The starting design is an 88-residue helical minibinder that lays its first two helices against a mostly helical patch of a bacterial GNAT family acetyltransferase.

Target sequence: MIAILPYAEAQFAEVDALWRTVFPEDPPHSHAAVAIPQKLAVQRDLLLVAQEDGHVLGTIMAGYDGHRGWLYKLAVHPKARGCGIAHSLVRSAERALTDLGCTKVNLQVRDTNRDAAAFWAHMGYAVEPRISMGRTL

Starting design: GLSLEEKLKLYKENKAILHNIIASYEYVKNEEDIETYVRIFKRAYKGNPYVEEFLEFARAAYKKYGDPEKAIGELKKKADEILEEILR

The two are predicted to dock like this:
Amino acid sequence: MIAILPYAEAQFAEVDALWRTVFPEDPPHSHAAVAIPQKLAVQRDLLLVAQEDGHVLGTIMAGYDGHRGWLYKLAVHPKARGCGIAHSLVRSAERALTDLGCTKVNLQVRDTNRDAAAFWAHMGYAVEPRISMGRTL
Amino acid sequence: GLSLEEKLKLYKENKAILHNIIASYEYVKNEEDIETYVRIFKRAYKGNPYVEEFLEFARAAYKKYGDPEKAIGELKKKADEILEEILR
């Protein structure tokens, strides 16, 4: 059966391959070789991996800053789509955040990505009227 | 003191870790990158003497060769040496 557990070191190659498949245009700082060690240095138990028989089927990255939860890197292997894995990953991340005391979860979707927006709306996430602002440090 | 079973577990764990560390080395493009690389992995694997030994070697390899393509073969050899030391 499918298990969703924190990332294990042996899964690096499959997670890297999955992210390159699902996020082919990610900049280098978002690649697994950079993002995973940075996440492990801060909240290692919040990178969750869906697996079956030793194979990675999907990921989700959660973060809790003490005020809000955040979700990133939701990815499902193309051959595993349609099995409810994305839904299960999101609910598992929400449970992990709730266990930390989180009461509200945010995420970002590119304004041109209507499929992702529809998925998140189906999961119960609502668009909030905010201006997104960032700065590279 | 470690049993063979403990050594094999330690070997497998550190093999995965060092492989991942080497995979990220290709993203090092300059001297600031190598210092960031070392800092992040020291934090991610705090208290792991095998990672500490490897990262000091990786820093020195960058200074010697100046780019990851020339250094990667040496990094793989160093990782193998560390892993063999775990087994004896």

All structures and outcomes here come from computation, and none reflects a measured affinity.

On the binder's first helix, Ala16 and Ile17 touch target Glu9, while Asn20 hydrogen-bonds to target Tyr7 and Glu9. Binder Asn20 and Ala23 rest against target Phe12, and binder Ser24 against target Ala33. Binder Tyr27 lies among target Pro28, His31, Ala33 and Val34, with a hydrogen bond to the histidine. On the second helix, Ile40, Phe41, Arg43 and Ala44 cover the target stretch from Pro37 to Arg44, and Tyr45, in the following loop, reaches target Glu9. Each mutant is compared with the reference, meaning the best design so far.

The predicted binding outcome for Ile40Leu, set against the starting design, is a loss. Binder Ile40 sits against target Pro37 and Gln38, and with leucine the binder cannot be placed reliably. Leucine is similarly hydrophobic but branches farther from the backbone, so shape may matter here.

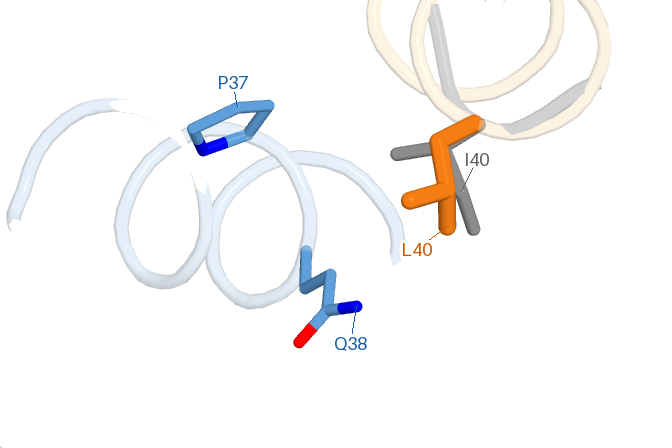
Ile40Leu overlaid on the reference pose, with the old side chain gray, the new one orange, and target Pro37 and Gln38 blue. Dashes in these pictures mark polar contacts in a single prediction; the text counts only contacts that most of the models share.

If Tyr45Gln goes ahead, the reference is expected to remain the better binder. Binder Tyr45 both leans on target Glu9 and hydrogen-bonds to it, whereas the mutant has no dependable bound arrangement. Glutamine can donate a hydrogen bond too, but probably lacks the reach and broad surface of the ring.

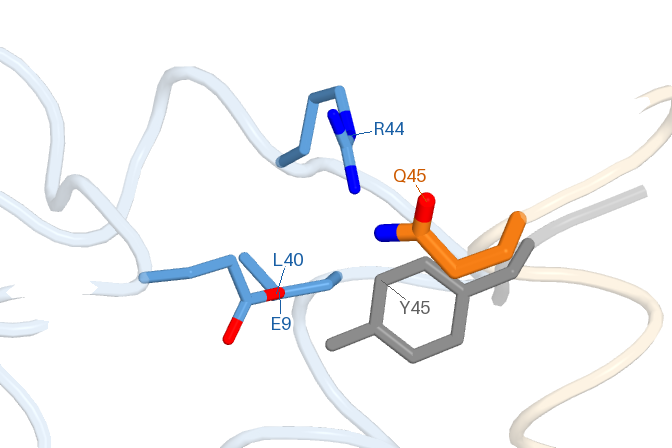
Tyr45Gln with target Glu9, Leu40 and Arg44.

Given Tyr27Asp and Tyr45Phe together, the binder is predicted to bind worse. The first mutation trades the ring beside target Pro28, His31, Ala33 and Val34 for a short charged group, and the second removes the hydroxyl available to target Glu9. The mutant's placement is uncertain, and the loss cannot be divided between them.

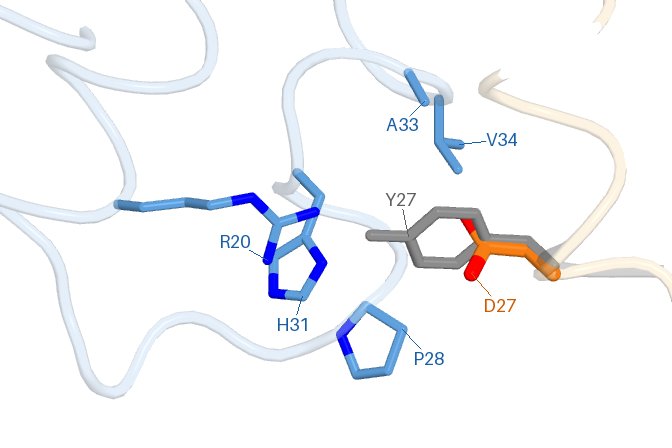
Tyr27Asp overlaid on the reference pose, with target Arg20, Pro28, His31, Ala33 and Val34.

Per the model, Ala44Lys probably impairs recognition of the target. Binder Ala44 nestles against target Leu40 and Ala41, and its backbone hydrogen-bonds to target Arg44. No convincing complex emerges with lysine, which may be too long for this close approach and brings a positive charge near the arginine.

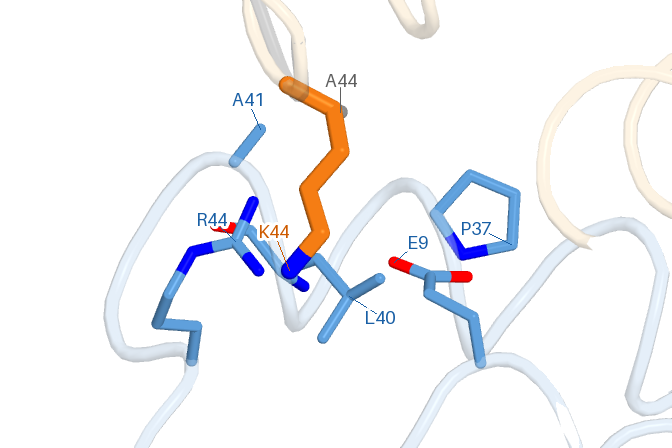
Ala44Lys overlaid on the reference pose, with target Glu9, Pro37, Leu40, Ala41 and Arg44.

For Ser24Ala, the computed outcome is a large gain in binding over the reference. Binder residue 24 touches target Ala33 both before and after, so the contacts alone do not explain it. Plausibly a methyl group suits that nonpolar neighbor better than a hydroxyl that must shed water, and alanine also favors the helix. Ser24Ala is carried forward in the new reference.

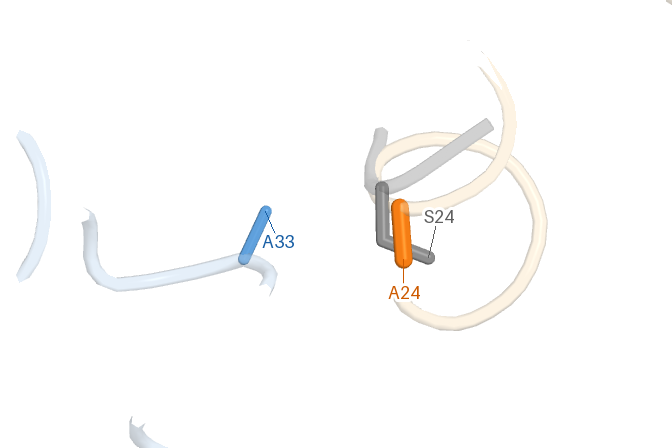
Ser24Ala with target Ala33.

With Lys12Arg and Ala44Phe introduced, the reference is predicted to be the better binder by far. Binder Lys12 has no lasting target contact, while Ala44 fits closely against target Leu40 and Ala41. The mutant finds no clear seat. Crowding at position 44 would agree with the lysine result, although this pair does not isolate it.

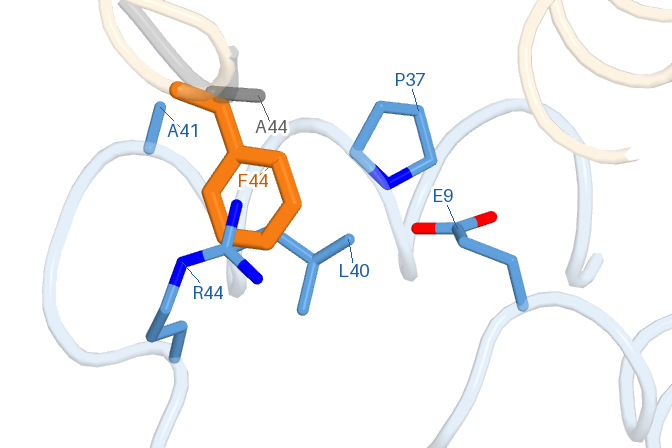
Ala44Phe overlaid on the reference pose, with target Glu9, Pro37, Leu40, Ala41 and Arg44.

If the binder is given Ile40Leu again, now alongside Ala24, it is expected to bind worse. Leucine still meets target Pro37 and Gln38, but binder Tyr27 loses its packing against target His31 and Ala33, and binder Ala44 loses target Leu40. The altered branching seems to shift how both helices sit, so a conservative swap can keep its own contacts while disturbing others.

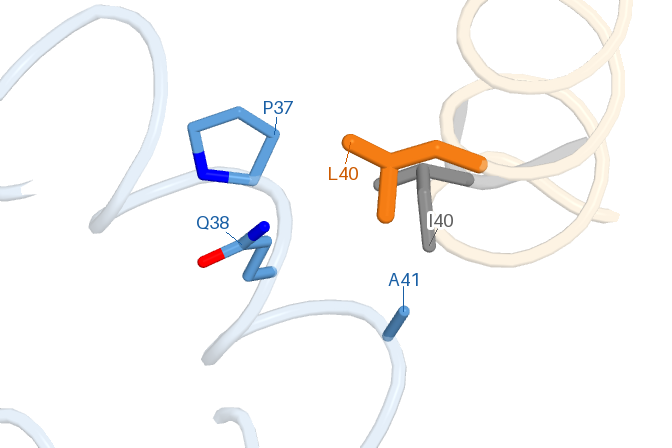
Ile40Leu with target Pro37, Gln38 and Ala41.

In the model, Tyr45Phe alone severely impairs recognition. The ring stays, but the hydroxyl that can bond to target Glu9 goes, and the binder no longer settles into a reliable position. Taken with the glutamine mutant, this suggests that the site prefers a ring and a polar tip together.

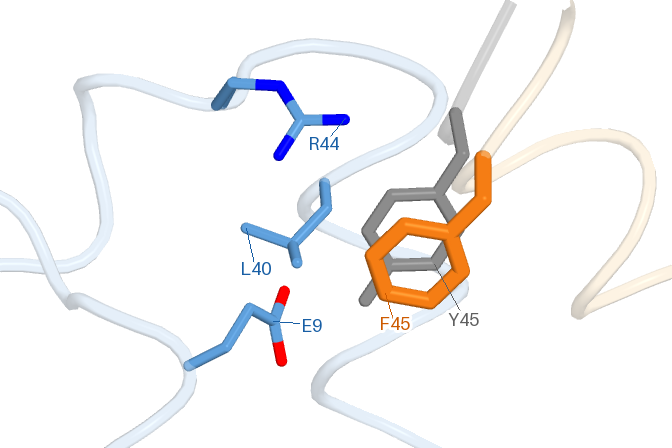
Tyr45Phe with target Glu9, Leu40 and Arg44.

The predicted result of Ala23Trp with Tyr45Lys is a large loss against the reference. Binder Ala23 lies against target Phe12, where tryptophan may not fit. Lysine at 45 could in principle pair with target Glu9, but gives up the tyrosine ring. With no trustworthy structure for this mutant, either mutation or both could be responsible.

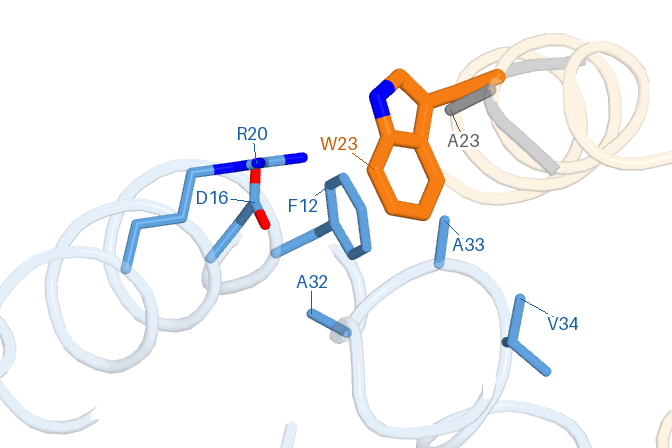
Ala23Trp overlaid on the reference pose, with target Phe12, Asp16, Arg20, Ala32, Ala33 and Val34.

If Tyr27Ile is made, the reference is expected to stay much the stronger binder. Isoleucine keeps contact with target Pro28 and Val34, but loses Ala33 as well as the packing and hydrogen bond to His31. Hydrophobic bulk alone appears insufficient at a site where tyrosine also reaches a polar partner.

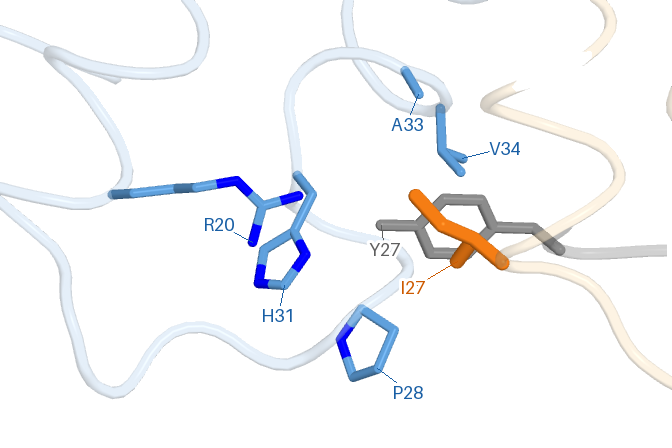
Tyr27Ile with target Arg20, Pro28, His31, Ala33 and Val34.

A binder given Tyr27Leu and Arg43Trp is predicted to bind far worse. Leucine cannot reproduce the tyrosine's hydrogen bond to target His31, and tryptophan puts a rigid ring where binder Arg43 rests on target Ala41. The new contacts are unresolved. The loss echoes Tyr27Ile, but leaves the separate effect of Arg43Trp unknown.

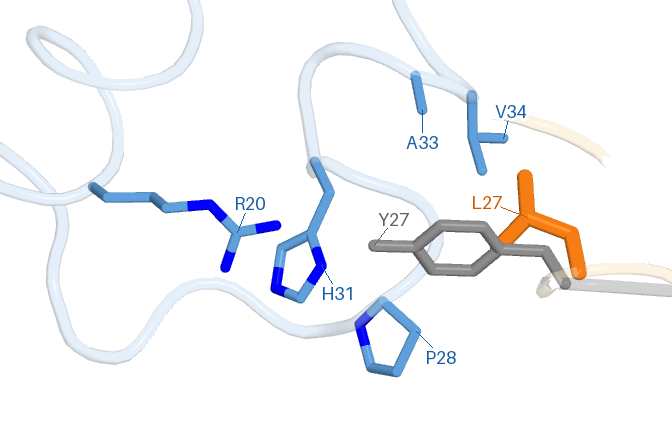
Tyr27Leu overlaid on the reference pose, with target Arg20, Pro28, His31, Ala33 and Val34.

Per the model, Leu8Glu with Lys76Asn probably enhances recognition. These positions, on the binder's first and fourth helices, make no persistent target contact before or after, so the contacts offer no explanation. A more negative net charge or an effect on the binder's own fold could contribute, and neither mutation can be credited alone. Both join Ser24Ala in the reference.

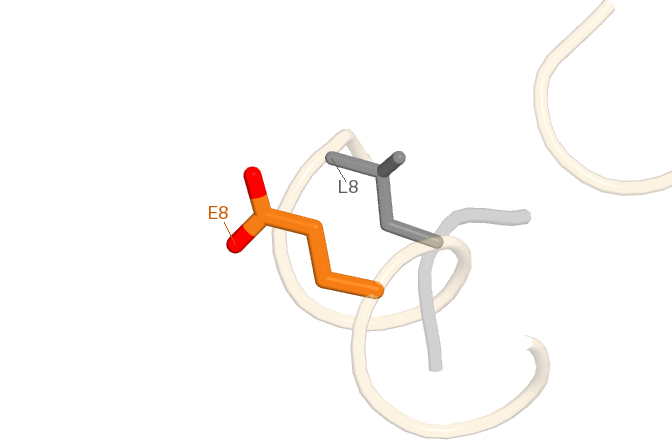
Leu8Glu, with no target residue near enough to be drawn.

The computed binding outcome for Lys12Arg with Ile40Glu is a heavy loss. In the current reference, binder Lys12 touches target Ala10 and Ile40 still covers target Pro37 and Gln38, while the mutant cannot be positioned with confidence. Burying a carboxylate against proline is a plausible cost, but Lys12Arg has not been tested alone and cannot be cleared.

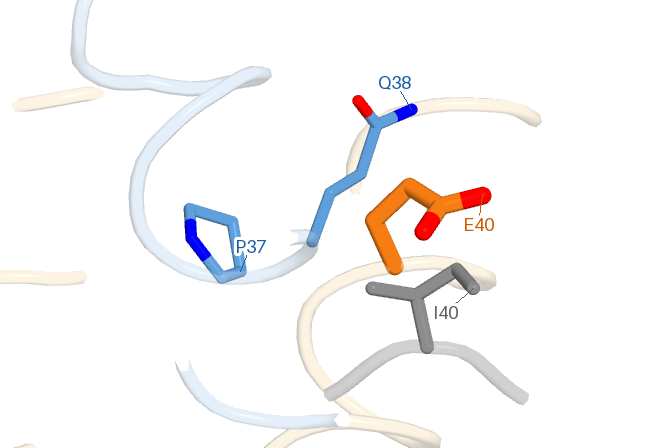
Ile40Glu with target Pro37 and Gln38.

If Ala16Gly goes ahead, the reference is predicted to be outperformed. Binder Ala16 by now rests on target Ala10. Glycine only grazes target Glu9 and Phe12, but binder His19 gains a contact with target Ala13. Removing the methyl group may let the first helix settle closer, outweighing glycine's usual cost to helix stability. The mutation is kept in the reference.

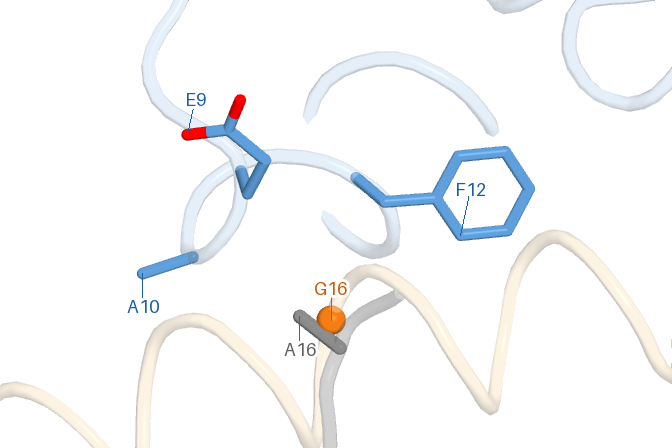
Ala16Gly with target Glu9, Ala10 and Phe12.

Given Thr36Lys, the binder is expected to bind much worse. Neither residue at this second-helix position steadily touches the target, yet binder Asn20 loses the hydrogen bond that it makes in the reference to the backbone of target Ala33. The effect looks indirect, perhaps a shift of the helices caused by the longer, charged side chain.

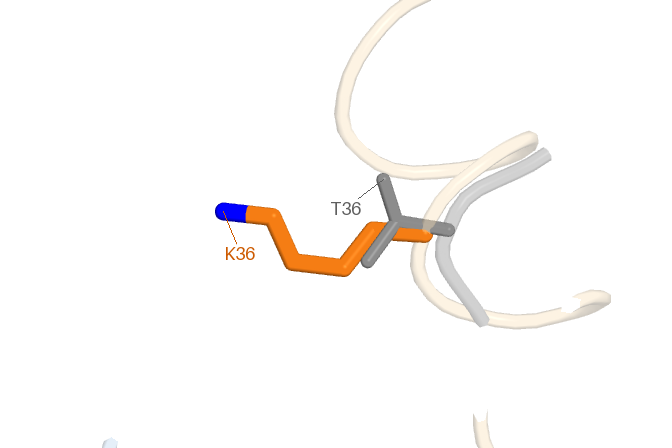
Thr36Lys, with no target residue near enough to be drawn.

According to the model, Val38Ile probably leaves recognition about as it is. This second-helix position has no regular target contact with either side chain, and both are hydrophobic and beta-branched, which may be why the extra carbon is tolerated. The reference retains valine.

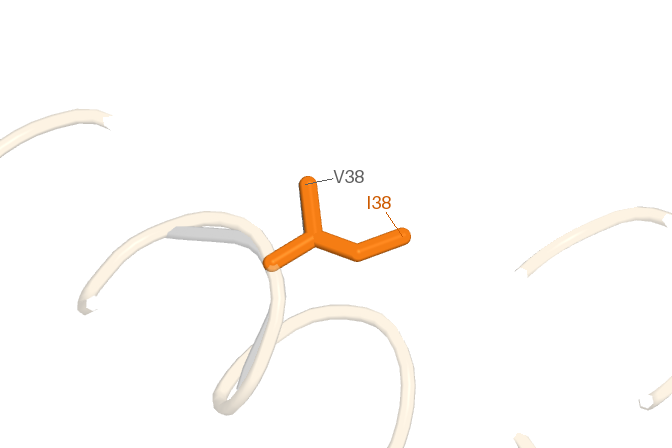
Val38Ile, with no target residue near enough to be drawn.

The best design overall carries Leu8Glu, Ala16Gly, Ser24Ala and Lys76Asn. It is predicted to bind far better than the starting design, and its interface is modelled with confidence.

Final design: GLSLEEKEKLYKENKGILHNIIAAYEYVKNEEDIETYVRIFKRAYKGNPYVEEFLEFARAAYKKYGDPEKAIGELNKKADEILEEILR

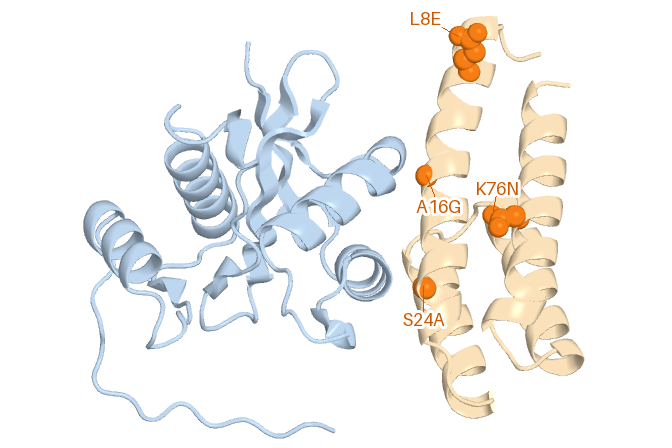
The final complex, with the target pale blue, the binder pale orange, and side chains that differ from the start as orange spheres.

The predictions favor a closely fitting pair of helices with small residues at the tight spots. On the binder's first helix, that means glycine rather than alanine at 16, and alanine rather than serine at 24, facing target Ala33. Around them, binder Ile17 meets target Glu9, His19 meets target Phe12 and Ala13, and Asn20 and Ala23 lie against target Phe12, with Asn20 also bonding to the backbone of target Ala33. None of those surrounding residues is mutated alone, so their preferences remain open.

On the second helix, the model prefers isoleucine at 40, over target Pro37 and Gln38, and alanine at 44, against target Pro37, Leu40 and Ala41 with its backbone bonded to target Arg44. Binder Phe41 and Arg43 complete that patch. Tyrosine is favored at both 27 and 45. Binder Tyr27 spans target Pro28 and Val34 and hydrogen-bonds to target His31. Binder Tyr45 ends up against target Glu9 and Leu40 without its initial hydrogen bond, so the role of its hydroxyl is less certain.

The predictions argue against replacing either tyrosine, putting leucine or probably a charge at 40, enlarging Ala44, or placing lysine at 36. They also favor checking positions that do not touch the target, since mutations there can move computed binding in either direction.